The target is a septal ring lytic transglycosylase of the RlpA family, from Hyphomicrobiales: MIKASFYESGHRTASGEAFDPNGFTAASRTLPFGARLHLKNPKTGQSVTVRVNDRGPFVRGRSLDLARGAAAALGMIGRGVATLEVARLD

The starting design is a 91-residue minibinder: SRMKKVAKKIEEELKKVKDKLEKDFPGIYLSFISVQVDDGEIAADVLLLKNNEPISPEVLIISEEELKDWESLLKKFIKKIRKAAKEAKNQ

Predicted structure:
């Protein structure tokens, strides 16, 4: 279980990609760029797969920041923060 | 709630800072802006890049007790971001 939030404002990600707020990507301090994660929000039952392409978050206790598109698919926009089940796919 | 309204205003102000910073310091970007309310606090989280390299993560935490001072706290945070950008440009 990890705590995540989301963002929709950016320019280029730390991997050098143009940021797509509607995409299925994530920021992580530690995971390699290109890592794929299966995320499940136990409160909504929704799941997505995201690809790590950015660095952060830097707020204590938070492990991932998601592009808004992934957060919307997980049903977490209203709360802004969610505790998610995570499994690395690769 | 009042915290969520203030968080939204902070995010809006930081988006303006992002646009102006990119004009004032070409090659320096905010990678992301995240402003969320969690556990009774506002957490604003940004990352400055120069040529895609992280150079300055910046975090602002505003507690419920500090909420009345949010504009002053945000102004200080913005100055910190711009100072980091100016120093990175001069390197």

The site consists largely of target loops, one running from Glu8 to Gly16 and another from Asp54 to Val59, with Phe6, Tyr7 and Asp65 on nearby strands. The binder meets it with a helix and three strands. Each candidate makes replacements in the parent sequence, the best binder up to that point. All structures and binding effects are computed estimates, and only experiment could confirm them.

## Candidate 1: Phe32Arg

With Phe32Arg, the predicted affinity for the target rises sharply. On the binder's first strand, phenylalanine lies against target Tyr7, Gly56 and Phe58. Arginine keeps the Tyr7 contact, hydrogen-bonds to the backbone of target Arg55 and forms a salt bridge with target Asp65. Its charged tip probably satisfies polar groups that a phenyl ring cannot. This candidate becomes the parent sequence.

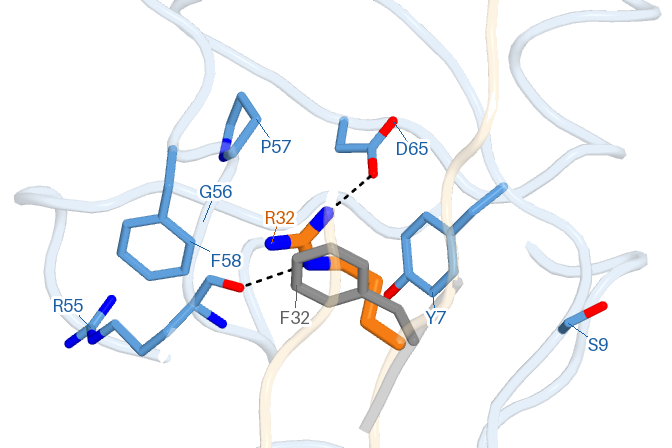
Phe32Arg beside target Tyr7, Arg55 and Asp65, with the old side chain gray, the new one orange and target residues blue. Here and below, any dashes link polar atoms that lie close in one sampled model; the description keeps to bonds found in a majority of the models.

## Candidate 2: Lys18Thr and Gln36Arg

Against the parent sequence, the Lys18Thr and Gln36Arg candidate loses heavily on computed affinity. On the helix, threonine only grazes target His11, where lysine rested. On the first strand, arginine keeps glutamine's contacts with target Phe6 and Gly80 but loses Val81. Either loss could contribute.

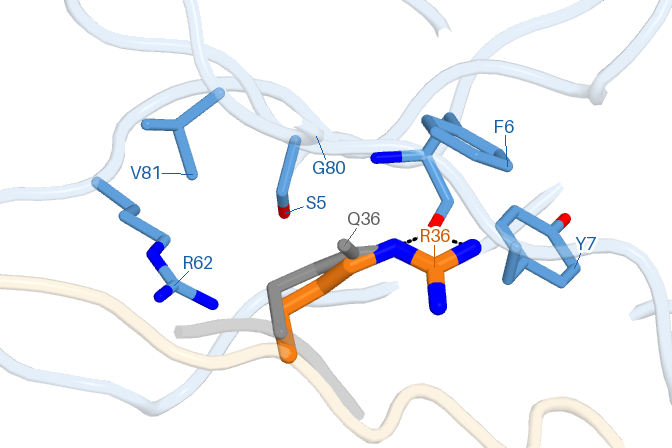
Gln36Arg with target Phe6, Gly80 and Val81.

## Candidate 3: Leu30Asp and Ser34Arg

With Leu30Asp and Ser34Arg in place, modelled binding is much weaker, and no reliable bound arrangement emerges. Binder Leu30 hardly meets the target, whereas Ser34 hydrogen-bonds to target Asp65 and the Phe6 backbone. Arginine may be too large there, although the new aspartate could also disturb the first strand.

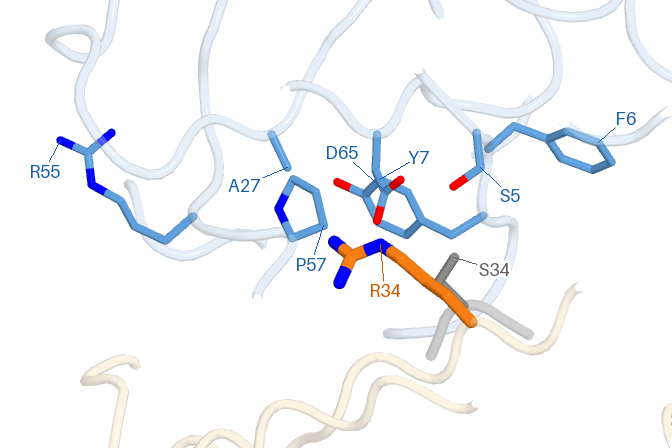
Ser34Arg with target Phe6, Tyr7 and Asp65.

## Candidate 4: Ala43Leu and Val46Phe

The model indicates that Ala43Leu with Val46Phe greatly weakens the interface. Alanine sits against target Val59, which the larger leucine only brushes. Position 46 scarcely reaches target Phe58 before or after. Added bulk may unsettle the binder's second strand, but the contacts offer no clear cause.

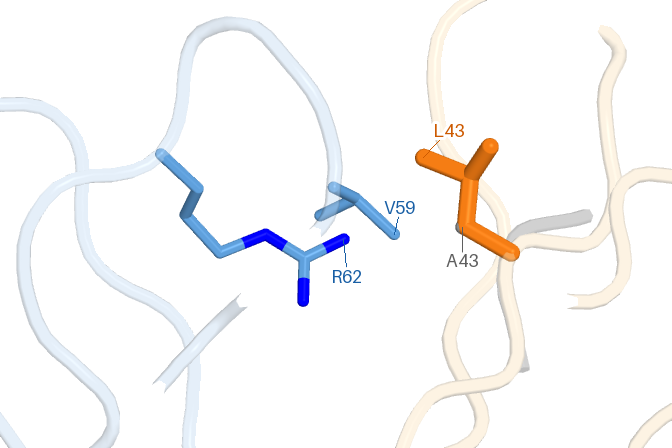
Ala43Leu with target Val59 and Arg62.

## Candidate 5: Arg32Leu and Val59Phe

The Arg32Leu and Val59Phe candidate is expected to lose much affinity. Leucine still touches target Tyr7 and Asp65 but can form neither arginine's salt bridge nor its hydrogen bond, a likely cost. Binder position 59, on the third strand, also shifts from target Phe58 to target Val59, so the effects cannot be separated.

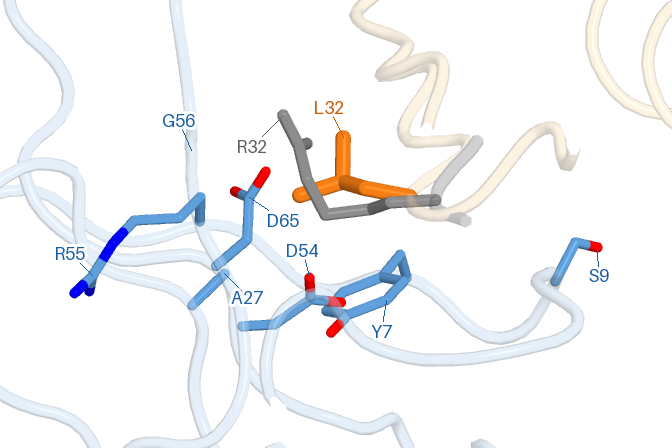
Arg32Leu with target Tyr7, Arg55 and Asp65.

## Candidate 6: Glu22Leu and Leu30Arg

With Glu22Leu and Leu30Arg, predicted affinity falls steeply. Helix position 22 loses its contact with target His11, as does binder Tyr29. The new arginine lies against target Arg12, where leucine had only skimmed His11. Both the looser hold on this loop and the meeting of positive side chains may be unfavorable.

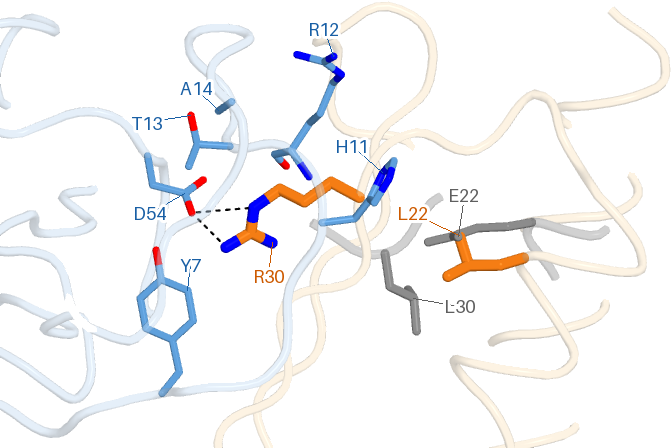
Glu22Leu and Leu30Arg with target His11 and Arg12.

## Candidate 7: Ala43His

Against the parent sequence, the Ala43His candidate roughly ties on predicted affinity. Histidine preserves the contact with target Val59 and hydrogen-bonds to target Arg62, which also gains a salt bridge with binder Asp38. These polar pairings may only repay the cost of displacing water. The parent sequence is unchanged.

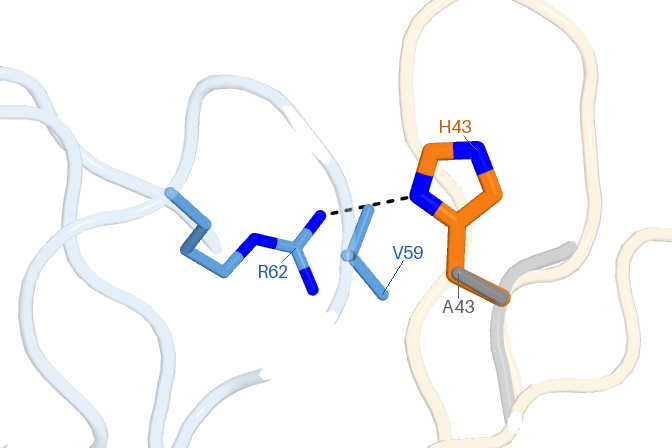
Ala43His with target Val59 and Arg62.

## Candidate 8: Arg32Glu

With Arg32Glu in place, computed binding is far weaker than for the parent sequence, and the binder cannot be placed with confidence. An acid now replaces the salt-bridge partner of target Asp65, presumably turning attraction into repulsion. This single replacement supports the importance of positive charge here.

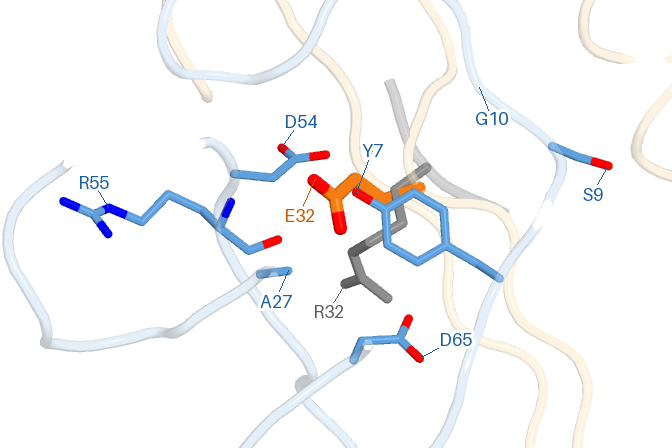
Arg32Glu, laid onto the parent's pose, with target Tyr7, Asp54 and Asp65.

## Candidate 9: Asp45Met

In the model, Asp45Met severely weakens the interface, leaving no dependable pose. The second-strand aspartate lies close to the like charge of target Asp65, but it also fits against target Pro57, Phe58 and Val59 and hydrogen-bonds to the Phe58 backbone. That compact polar fit apparently outweighs any repulsion that methionine relieves.

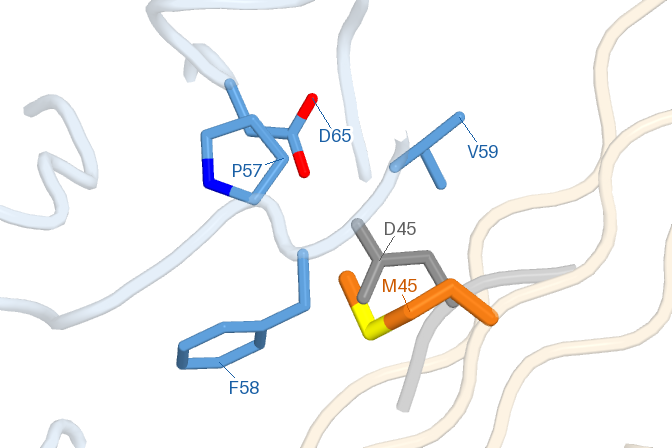
Asp45Met with target Pro57, Phe58, Val59 and Asp65.

## Candidate 10: Leu49Glu

The Leu49Glu candidate is predicted to lose a great deal of affinity. Like leucine, glutamate reaches target Ala14 from the second strand, but it brings a negative charge close to target Asp54. Repulsion is a plausible explanation.

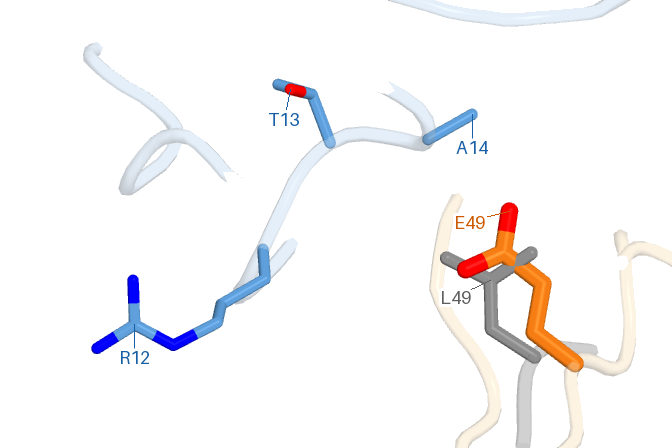
Leu49Glu with target Arg12, Thr13 and Ala14.

## Candidate 11: Glu22Asp and Gln36Gly

With Glu22Asp and Gln36Gly, computed affinity drops sharply. The shorter acid no longer holds target His11. Glycine gives up glutamine's hydrogen bond to the target Phe6 backbone and its contacts with Gly80 and Val81, and may also loosen the binder's strand. Lost reach at either position could matter.

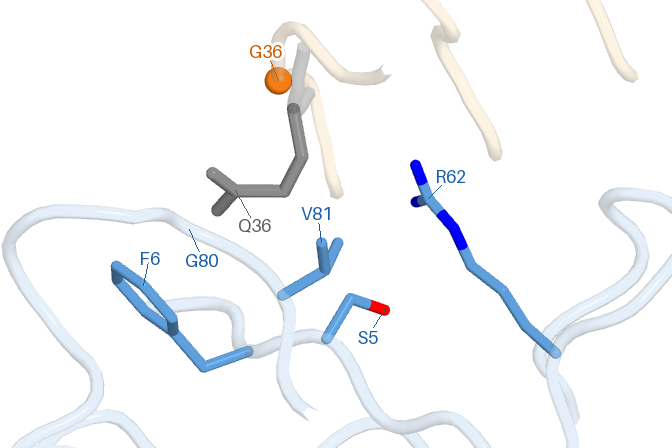
Gln36Gly with target Phe6, Gly80 and Val81.

## Candidate 12: Lys15Arg and Leu47Val

Against the parent sequence, the Lys15Arg and Leu47Val candidate loses on predicted affinity by a wide margin. On the helix, arginine hydrogen-bonds to target Ser9, which lysine simply touched. On the second strand, valine retains leucine's contact with target Phe58 but loses Arg55, possibly costing more than the new bond supplies.

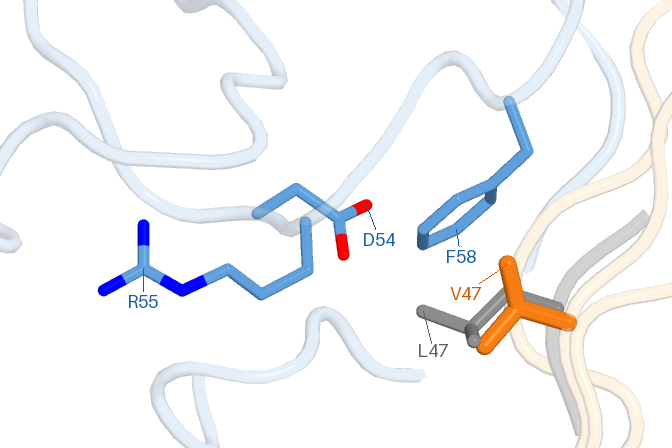
Leu47Val with target Arg55 and Phe58.

## Candidate 13: Leu49Val

With Leu49Val in place, modelled binding is about the same as for the parent sequence, which is retained. Valine makes no lasting contact with target Ala14, while binder Tyr29 and Ser31 gain hydrogen bonds to the target's Thr13 backbone and Asp54, respectively. The Ala14 contact seems dispensable, or else these bonds compensate.

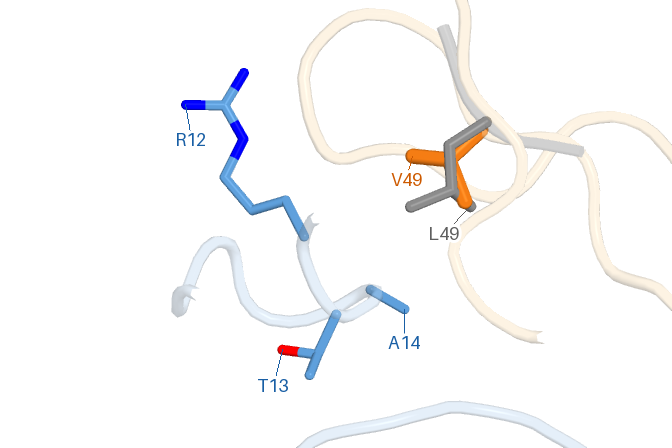
Leu49Val with target Thr13 and Ala14.

## Candidate 14: Leu49Tyr

The model finds that Leu49Tyr greatly weakens the interface. Tyrosine keeps the contact with target Ala14, adds Thr13, and hydrogen-bonds to target Asp54 and the Ala14 backbone. These gains do not explain the result, though the large polar ring may be costly to accommodate.

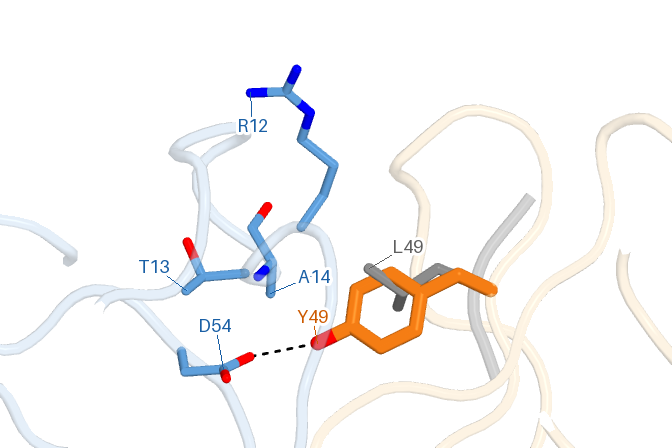
Leu49Tyr with target Thr13, Ala14 and Asp54.

## Candidate 15: Leu47Thr and Leu49Ile

The Leu47Thr and Leu49Ile candidate is expected to gain affinity. Threonine keeps leucine's contacts with target Arg55 and Phe58 and adds a hydrogen bond to the Arg55 backbone, which valine's similarly sized side chain cannot make. Isoleucine stays against target Ala14, and the bonds from binder Tyr29 and Ser31 seen with Leu49Val reappear. The hydroxyl plausibly helps, but neither replacement is tested alone. Both enter the parent sequence.

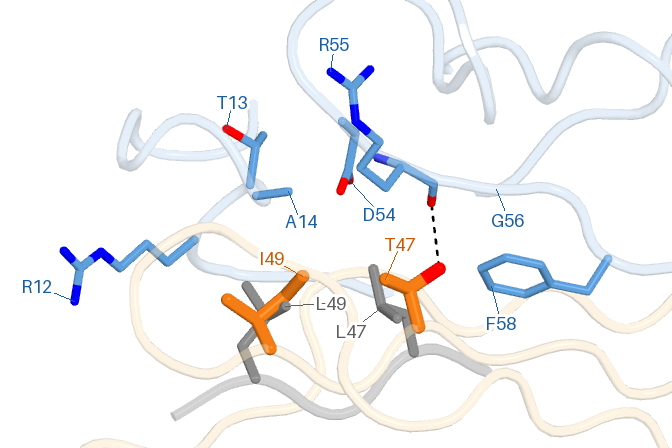
Leu47Thr and Leu49Ile with target Ala14, Arg55 and Phe58.

## Candidate 16: Pro54Glu and Glu58Ile

With Pro54Glu and Glu58Ile, predicted affinity falls. In a binder loop, glutamate keeps proline's contact with target Arg55 and adds target Phe58, which third-strand position 58 hardly reaches in either form. Binder Asn52 loses a hydrogen bond to the target Ser15 backbone, so proline may help hold the loop in shape.

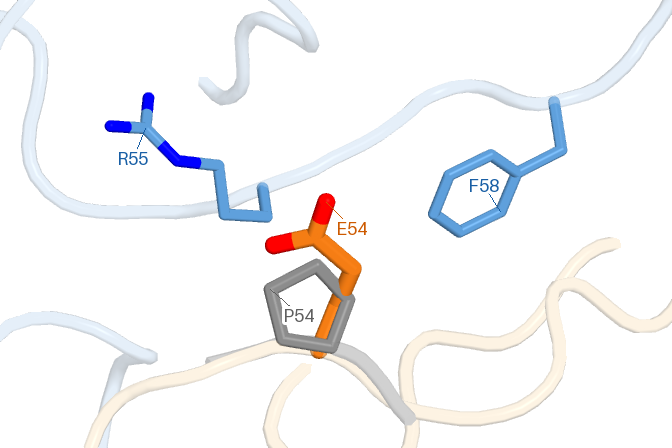
Pro54Glu with target Arg55 and Phe58.

## Candidate 17: Lys18Met and Ala43His

Against the parent sequence, the Lys18Met and Ala43His candidate wins on computed affinity. Lysine only grazes target His11 in this parent, whereas the flexible, uncharged methionine lies along Ser9, Gly10 and His11. Binder Asp19 gains a hydrogen bond to that histidine, and the new His43 again bonds to target Arg62. The earlier tie for Ala43His alone points toward methionine as the source of the gain, although the parent differed. Both replacements are kept.

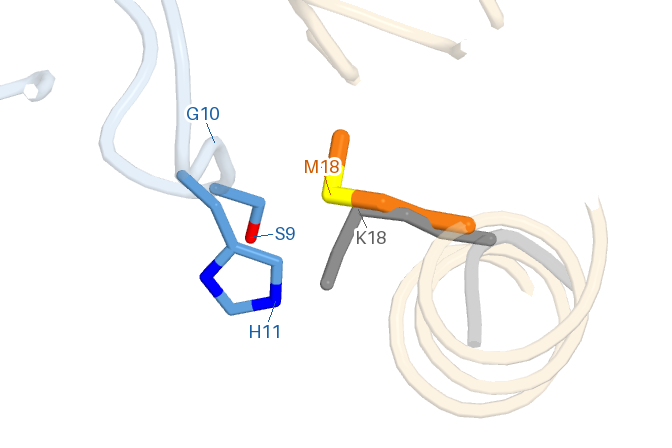
Lys18Met with target Ser9, Gly10 and His11.

## What the predictions favor

The best design, predicted to bind far better than the start, carries Lys18Met, Phe32Arg, Ala43His, Leu47Thr and Leu49Ile: SRMKKVAKKIEEELKKVMDKLEKDFPGIYLSRISVQVDDGEIHADVTLIKNNEPISPEVLIISEEELKDWESLLKKFIKKIRKAAKEAKNQ

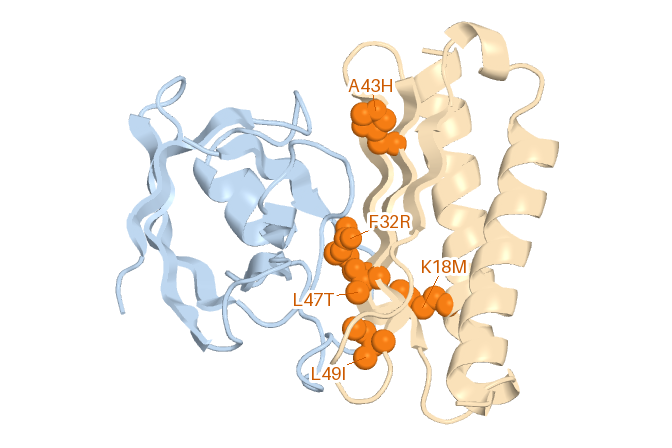
The final complex, with the target pale blue, the binder pale orange and side chains that differ from the start as orange spheres.

The predictions favor a polar center on the binder's strands. The clearest requirements are arginine at 32, paired with target Asp65, and aspartate at 45, bonded to the backbone of target Phe58 and Val59. Evidence from paired replacements also supports binder Ser34 and Gln36 as hydrogen-bond partners for the target Phe6 backbone, Thr47 for the target Arg55 backbone, and methionine at 18 along the target's Ser9 to His11 stretch. Position 49 suits an aliphatic side chain, and 43 accepts alanine or histidine.

They disfavor an acid at 32 or 49, an aromatic ring at either, and methionine at 45. Less certainly, they disfavor charge at 30, bulk at 34 and the loss of binder Glu22 or Pro54. An added hydrogen bond is no guarantee of better predicted binding, and appears to help only where the side chain also fits in size and charge.